The target is a putative pre-16S rRNA nuclease from unclassified bacteria.

Target sequence: MAKILAIDWGEKKSGLAISDKEARFSFAYALLPSVGLEKEIKKIVKLEEISTVVLGRPRNMDGSLGSQAEKVFKFAEILSKEVNIPIKYEDETGTSSLVKSQMIKEGLHPEKNKDLIDKRAAQLILEGYLNEQNN

Starting nanobody binder, numbered sequentially: QVQLQESGGGLVQAGGSLRLSCAASGTISYSNAMGWYRQAPGKEREFVAAITNTGFTNYADSVKGRFTISRDNAKNTVYLQMNSLKPEDTAVYYCAVHEVVPLAGKIKEYWGQGTQVTVSS

In silico complex, binder last:
């Protein structure tokens, strides 16, 4: 019973999402610059009492890992030196496109809400992970 | 400040149905969870169901398959469709909104005043 932090890592900025202690809910949390992100994650892990970090792992449509996944793995190596908790992966495909279509159905204009798109993508990664844990 | 107003409670016979509504007024974070808790006399408040702004749902085992939670994000309103009601579902039902305050180490909670649901045998 501890909080889970999900990261939608990007080269310039990364979206973060967090769960409650019972893993019942997911929340968009923050959008942070990716430079120095591992230090900020260390602070968040301590402050929010995070027990697990989940990284989104981008895959090509054929299921293969590409160059973006390799960059995520490099970030994971850096992060593992800063935090002493498990770092796990959640596969993602088309998350940004899904977020945009959901926002349109909710009456939100994606172009006016770009920061929200990135944070909500992290929220979807977390929900995918939580669904797997519940089944 | 967020204010919550529940409605839709009442008296119903076992096997019947009720639909609860809860409208949130005021400013809440885009990323939030809305849900329902209940408290029967002499018992602790227990979780019933929740739904996030993205539609991610969670249910207590005791209500799975009988209750359905939904929400209208444009209206900040959550609904609980309660079917196949049993006398043990009798309780005061509370609406709640949860939101995160980044870097504060806690989740904010807002609570309604509750609506009575009574299921007669």
């Amino acid at each position: 019973m501890a909080k889970i932090l999900a990261i939608d890592w990007g080269e310039k900025k990364s979206g973060l999402a967090i769960s409650d202690k019972e893993a019942r809910f997911s929340f968009a949390y923050a959008l942070l610059p990716s430079v120095g992100l591992e230090k900020e994650i260390k602070k968040i892990v301590k402050l929010e009492e995070i027990s697990t970090v989940v990284l989104g792992r981008p895959r090509n449509m054929d299921g293969s890992l590409g160059s973006q996944a390799e960059k995520v793995f490099k970030f994971a190596e850096i992060l593992s030196k800063e935090v002493n908790i498990p770092i796990k992966y959640e596969d993602e495909t088309g998350t940004s496109s899904l977020v945009k279509s959901q926002m349109i159905k909710e009456g939100l204009h994606p172009e006016k809400n770009k920061d929200l798109i990135d944070k909500r993508a992290a929220q979807l990664i977390l929900e995918g992970y939580l669904n797997e844990q519940n089944n | 400040q967020v204010q919550l107003q529940e409605s839709g409670g009442g008296l119903v016979q076992a096997g019947g149905s009720l639909r609860l509504s809860c409208a949130a007024s005021g400013t809440i974070s885009y990323s939030n969870a809305m849900g329902w808790y209940r408290q029967a006399p002499g018992k602790e408040r227990e979780f019933v169901a929740a739904i996030t702004n993205t539609g991610f749902t969670n249910y207590a085992d005791s209500v799975k398959g009988r209750f359905t939670i939904s929400r209208d994000n444009a209206k900040n309103t959550v609904y609980l469709q309660m079917n196949s009601l049993k006398p043990e579902d009798t309780a005061v039902y509370y609406c709640a909104v949860h939101e995160v305050v980044p870097l504060a180490g806690k989740i904010k909670e807002y609570w309604g005043q509750g609506t009575q649901v009574t299921v007669s045998s």

Every structure and effect described here is computed, and no binding has been measured.

What does S31N+N53D+G105D do to the starting template? Binder Ser31, Asn53 and Gly105 hydrogen-bond to target Ala28, Gln123 and Glu48, respectively.

Prediction: The step is predicted to impair binding severely. No reliable complex emerges, so no single mutation can be blamed.

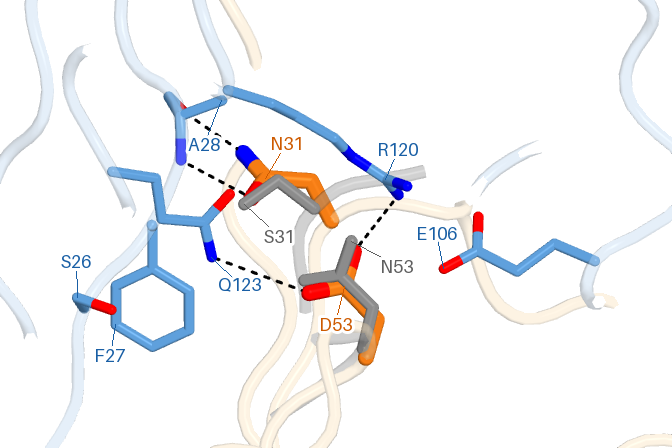
S31N and N53D near target Ala28, Arg120 and Gln123, with old side chains gray, new ones orange and target residues blue. The close-ups each come from a single predicted structure, whose polar contacts are dashed; the description keeps to bonds found in a majority of the models.

How does Y30F+A50L+A104L fare? Binder Tyr30 hydrogen-bonds to target Glu106 and Arg120, Ala50 rests on target Phe25, and Ala104 grazes target Glu48.

Prediction: It comes out far behind. The binder's placement is too uncertain for contacts to explain why.

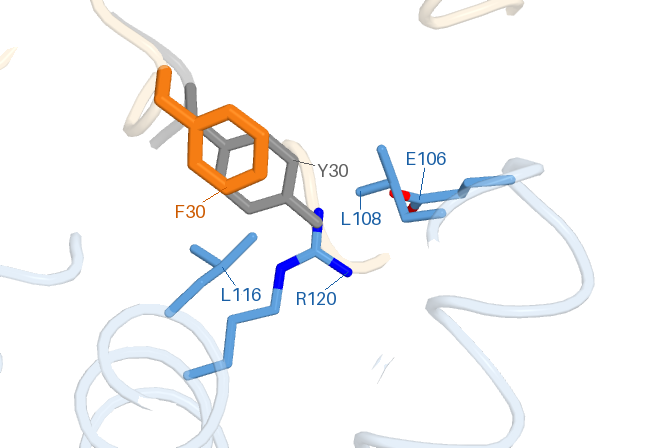
Y30F beside target Glu106, Leu108, Leu116 and Arg120.

What about N53D alone? Binder Asn53, in CDR2, hydrogen-bonds to target Gln123.

Prediction: This mutation is predicted to improve binding and enters the template. Asp53 keeps that bond and adds a salt bridge to target Arg120. The charge pairing probably outweighs the side-chain hydrogen bonds that binder Tyr30 loses.

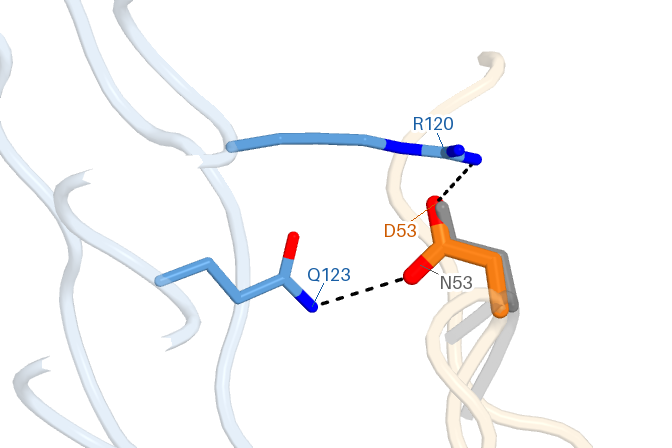
N53D with target Arg120 and Gln123.

What follows from Y30S+L103Y? Binder Tyr30 lies against target Leu108 and Leu116. In CDR3, Leu103 touches target Leu47 and bonds through its backbone to target Tyr29 and Glu48.

Prediction: The pair comes out ahead and is carried forward. Ser30 makes little contact, while Tyr103 keeps the backbone bonds, covers target Glu40, Ile44 and Leu47, and hydrogen-bonds to Glu40. The ring plausibly suits this hydrophobic helix face, though the two mutations are not separated here.

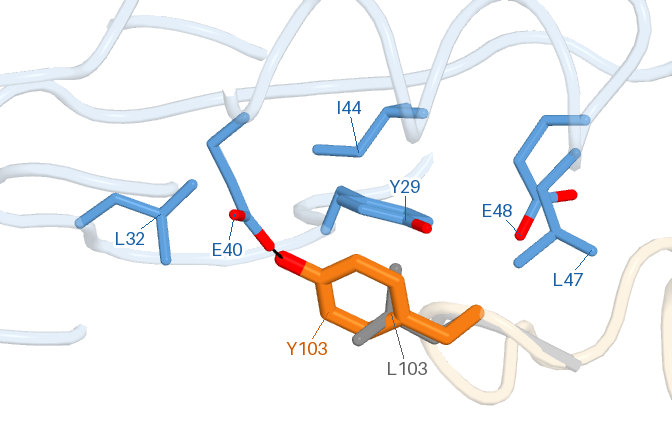
L103Y with target Glu40, Ile44, Leu47 and Glu48.

How does S31Y change things? Binder Ser31, in CDR1, hydrogen-bonds to target Gln123 and the backbone of target Ala28.

Prediction: Modelled binding is greatly impaired. Tyr31 reaches target Lys119 but gives up both original bonds. Losing the link to the Ala28 backbone may be the costly part.

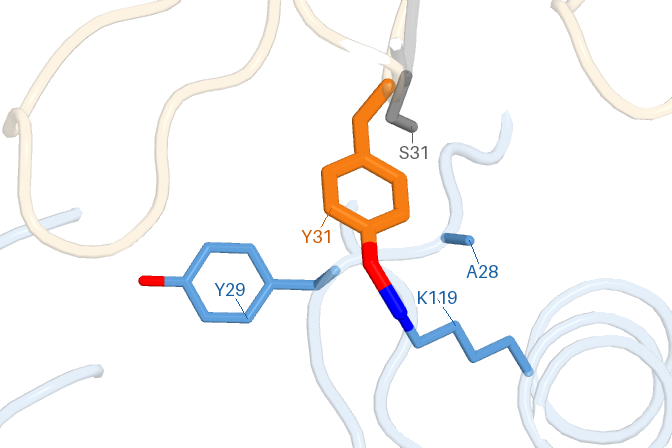
S31Y near target Ala28 and Lys119, with the old binder overlaid on the new pose.

Where does D53N+F56L+P102L lead? Binder Asp53 pairs with target Arg120, Phe56 covers target Glu127, Leu130 and Asn131, and Pro102 rests on target Tyr29.

Prediction: It falls far behind the template. Leu102 still meets Tyr29, but the salt bridge disappears and Leu56 reaches only Glu127. Both losses on this target helix probably contribute.

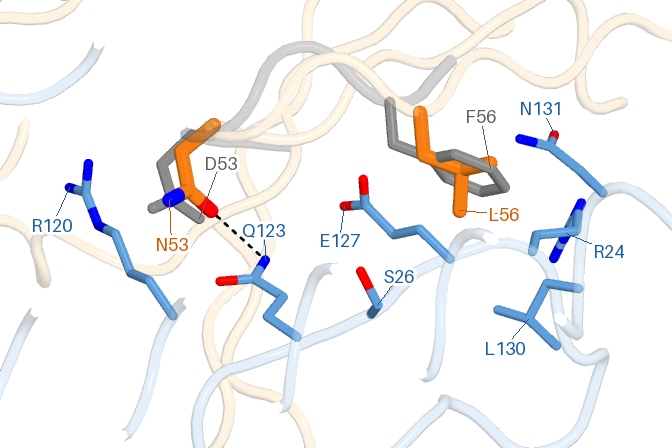
F56L and D53N with target Arg120, Glu127, Leu130 and Asn131.

What should we expect of S31R+F56Y? Binder Ser31 bonds to target Ala28 and Gln123, and Phe56 lies along the helix bearing target Leu130.

Prediction: The step is predicted to impair binding. Arg31 bonds to the backbone of target Ala28 and Tyr29 but approaches the like-charged target Lys119. Tyr56 leaves Leu130 for target Phe25, and binder Asp53 loses its salt bridge, which may explain the decline.

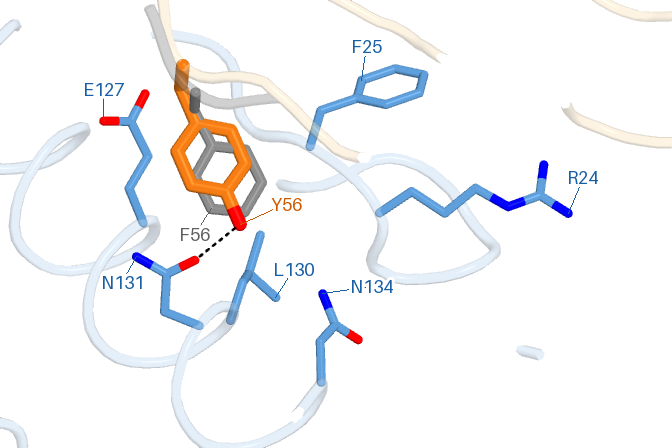
F56Y with target Phe25, Glu127 and Leu130.

Does N58S+V100I make a difference? Binder Asn58 touches target Arg24, and Val100 sits on target Ile18, Phe27 and Tyr29.

Prediction: Computed binding is essentially unchanged, and the template stays. Ser58 adds a bond to the Arg24 backbone, while Ile100 meets the same three residues. This hydrophobic patch on the target's strands seems to tolerate either branched side chain.

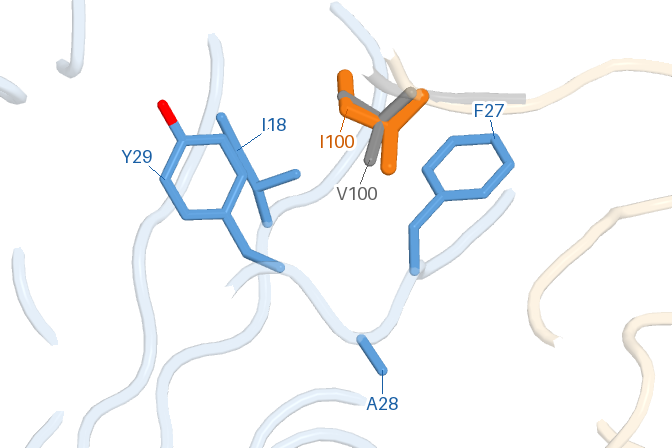
V100I against target Ile18, Phe27 and Tyr29.

And E99L+V100L+P102G? Binder Glu99 brushes target Phe27, Val100 occupies the hydrophobic patch, and Pro102 leans on target Tyr29.

Prediction: These mutations come out behind. Leu99 and Leu100 match their predecessors' contacts, but Gly102 has no lasting partner. Removing the proline may both cost packing and loosen CDR3.

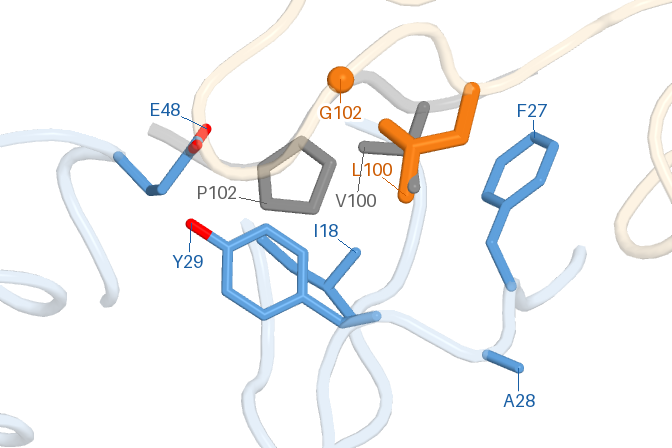
V100L and P102G near target Ile18, Phe27 and Tyr29.

What happens with T54R+G105L? Binder Thr54 touches target Gln123 and hydrogen-bonds to target Glu127, while the Gly105 backbone bonds to target Glu48.

Prediction: A large loss of binding is predicted, and the binder shifts. Arg54 pairs with target Glu106 but sits near the positive target Arg120, and Leu105 trades Glu48 for target Tyr29 and Ile44. Binder Thr52 and Asp53 lose their polar links to the helix, apparently a poor exchange.

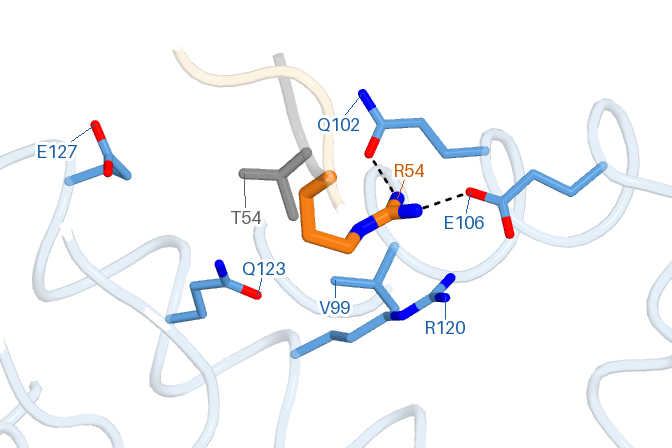
T54R among target Gln102, Glu106, Arg120 and Glu127.

How does V100A+Y103R+G105F compare? Binder Val100 fills the hydrophobic patch, Tyr103 covers target Ile44 and Leu47, and Gly105 bonds to target Glu48.

Prediction: It comes out far behind. Ala100 retains only target Phe27, and Arg103 finds no stable contact. Phe105 reaches target Tyr29 and Leu47, but that seemingly cannot replace the lost packing and bonds to Glu48.

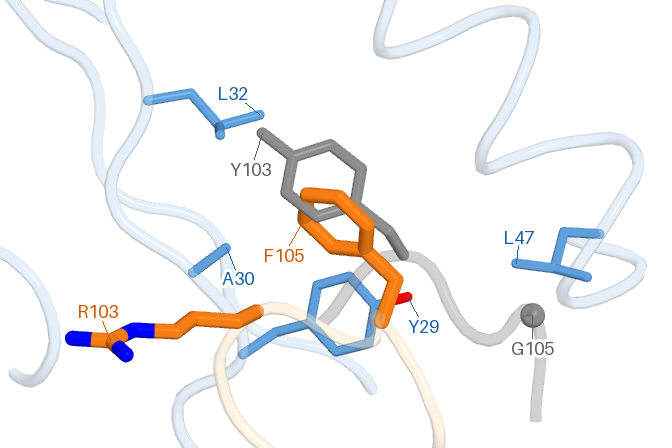
G105F and Y103R near target Tyr29 and Leu47, with the old binder overlaid on the new pose.

What does Y103G do by itself? Binder Tyr103 sets its ring against target Glu40, Ile44 and Leu47, and its backbone bonds to target Tyr29 and Glu48.

Prediction: It is predicted to impair binding. Gly103 keeps both backbone bonds but none of the side-chain contacts, which suggests that the ring itself contributes.

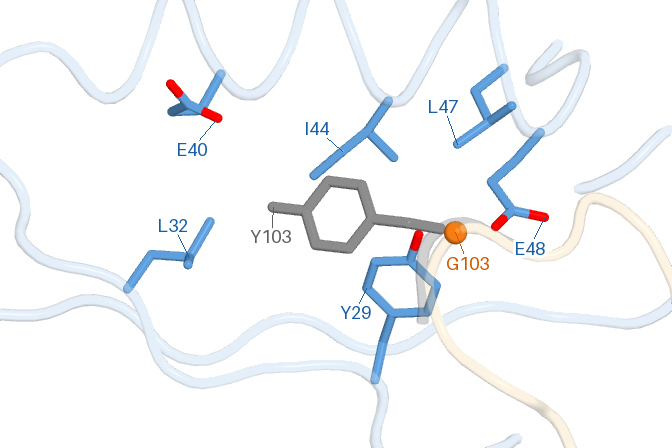
Y103G beside target Glu40, Ile44 and Leu47.

What about F56Y alone? Binder Phe56 spans target Glu127, Leu130 and Asn131.

Prediction: It comes out about level, and the template is retained. Tyr56 preserves the packing and adds a hydrogen bond to target Asn134, to no evident benefit. The earlier S31R+F56Y setback therefore seems to involve Arg31, alone or in combination.

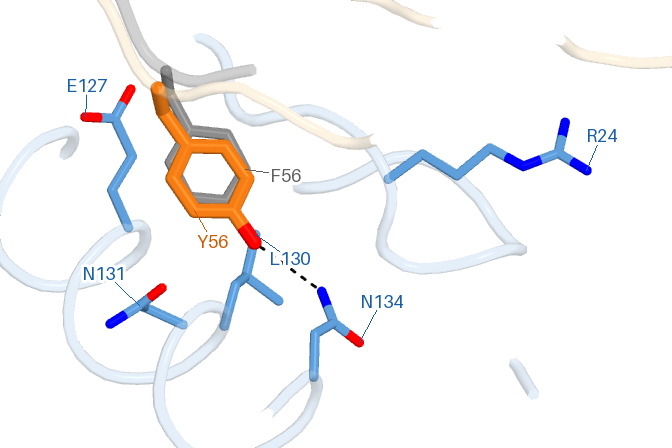
F56Y with target Glu127, Leu130, Asn131 and Asn134.

Where does V100L+Y103T+G105S land? Binder Val100 contacts target Ile18, Phe27 and Tyr29, while Tyr103 and Gly105 both bond to target Glu48.

Prediction: It lands behind the template. Leu100 misses Ile18, Thr103 holds no consistent contact, and Ser105 only skims target Lys3 and Glu48. A weaker CDR3 grip is the likely cause.

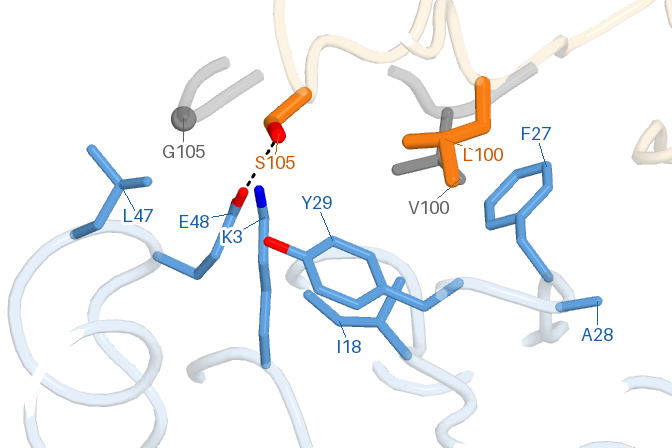
V100L and G105S near target Ile18, Phe27, Tyr29 and Glu48.

What comes of S31A+T54S+G105K? Binder Ser31, Thr54 and Gly105 hydrogen-bond to target Ala28, Glu127 and Glu48, respectively.

Prediction: Binding is expected to suffer badly. Ser54 bonds to target Gln123 and Glu127, and Lys105 gains a salt bridge to target Glu49. However, the bonds to Ala28 and Glu48 vanish, as does binder Asp53's salt bridge, and these losses probably dominate.

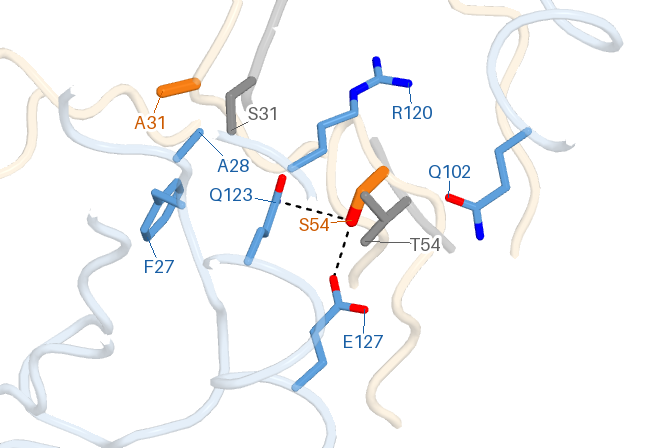
T54S and S31A with target Ala28, Gln123 and Glu127.

How does S30Y+S31R+V100L fare? Binder Ser30 grazes target Leu116 and Arg120, Ser31 bonds to target Ala28 and Gln123, and Val100 sits on the hydrophobic patch.

Prediction: The step comes out ahead and becomes the template. Tyr30 rests on Leu116, Leu100 covers the whole patch, and Arg31 bonds to the backbone of target Ala28 and Tyr29, despite target Lys119 nearby. Binder Asp53 keeps its salt bridge this time. Arg31 and Leu100 each appeared in losing steps, so the benefit may depend on the combination.

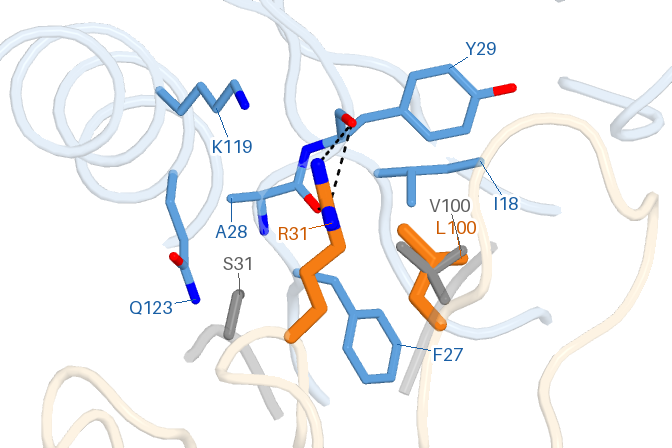
S31R and V100L with target Ile18, Phe27, Ala28, Tyr29 and Lys119.

What does D53P+L100V+Y103S bring? Binder Asp53 engages target Arg120 and Gln123, Leu100 covers the patch, and Tyr103 lies on target Tyr29, Ile44 and Leu47.

Prediction: It is predicted to impair binding sharply. Val100 keeps the patch contacts, but Pro53 and Ser103 hardly reach the target. Giving up the salt bridge and the ring together probably weakens two separate anchors.

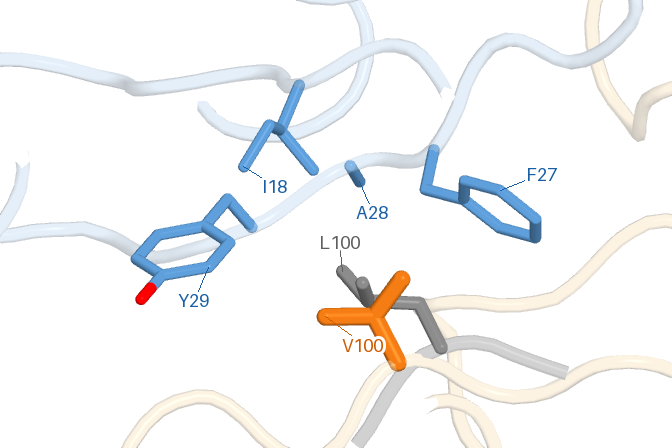
L100V against target Ile18, Phe27 and Tyr29.

And H98F+Y103G? Binder His98 rests on target Phe25 and Phe27, while Tyr103 covers target Ile44 and Leu47 and bonds to target Tyr29 and Glu48.

Prediction: The pair comes out far behind. Phe98 keeps both aromatic partners, but Gly103 now loses even its backbone bonds, and binder Leu100 and Pro102 shed contacts. CDR3 appears to loosen, though the share due to Phe98 is unresolved.

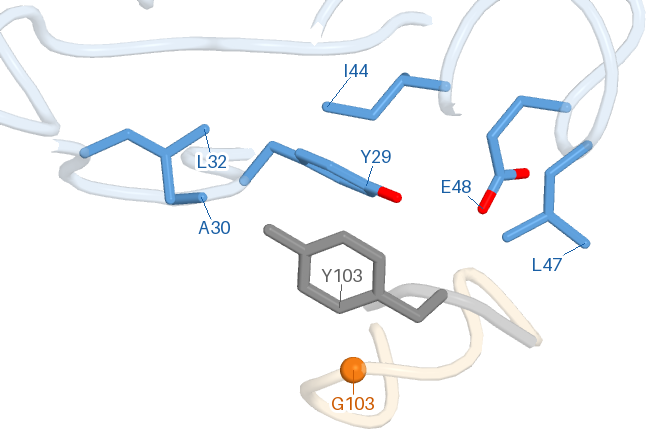
Y103G near target Tyr29, Ile44, Leu47 and Glu48.

The best design is the template left by S30Y+S31R+V100L. It differs from the start by S31R+N53D+V100L+L103Y and comes out far ahead in the prediction, with a confidently modelled interface.

Final sequence: QVQLQESGGGLVQAGGSLRLSCAASGTISYRNAMGWYRQAPGKEREFVAAITDTGFTNYADSVKGRFTISRDNAKNTVYLQMNSLKPEDTAVYYCAVHELVPYAGKIKEYWGQGTQVTVSS

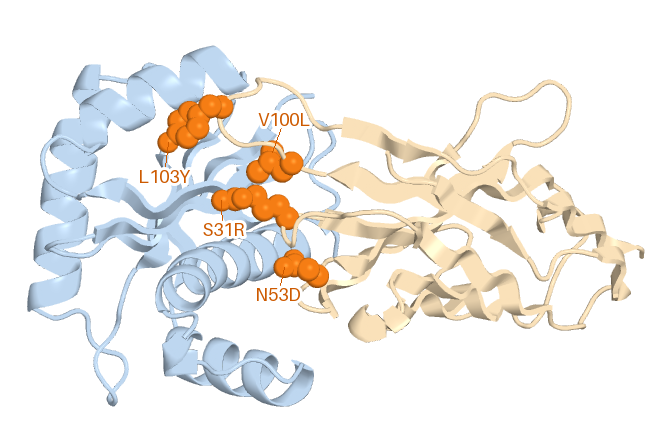
The final complex, with the target pale blue, the binder pale orange and side chains that differ from the start as orange spheres.

So what does this target want? The best-supported predictions favor aspartate at binder position 53, facing target Arg120 and Gln123, and tyrosine at 103, covering target Ile44 and Leu47. They also favor an aromatic ring at binder 56 over target Leu130, and valine, isoleucine or leucine at binder 100 on target Ile18, Phe27 and Tyr29. Binder 31 does best when it bonds to the target Ala28 backbone, as serine or, alongside binder Tyr30 and Leu100, as arginine.

Binder Thr52 and Thr54 hold target Glu127, and His98 covers target Phe25 and Phe27. Binder Pro102 and Gly105 seem worth keeping, although they were only replaced along with other mutations. The predictions disfavor tyrosine at binder 31, small residues at 103, and new charges that come at the expense of the Asp53 salt bridge.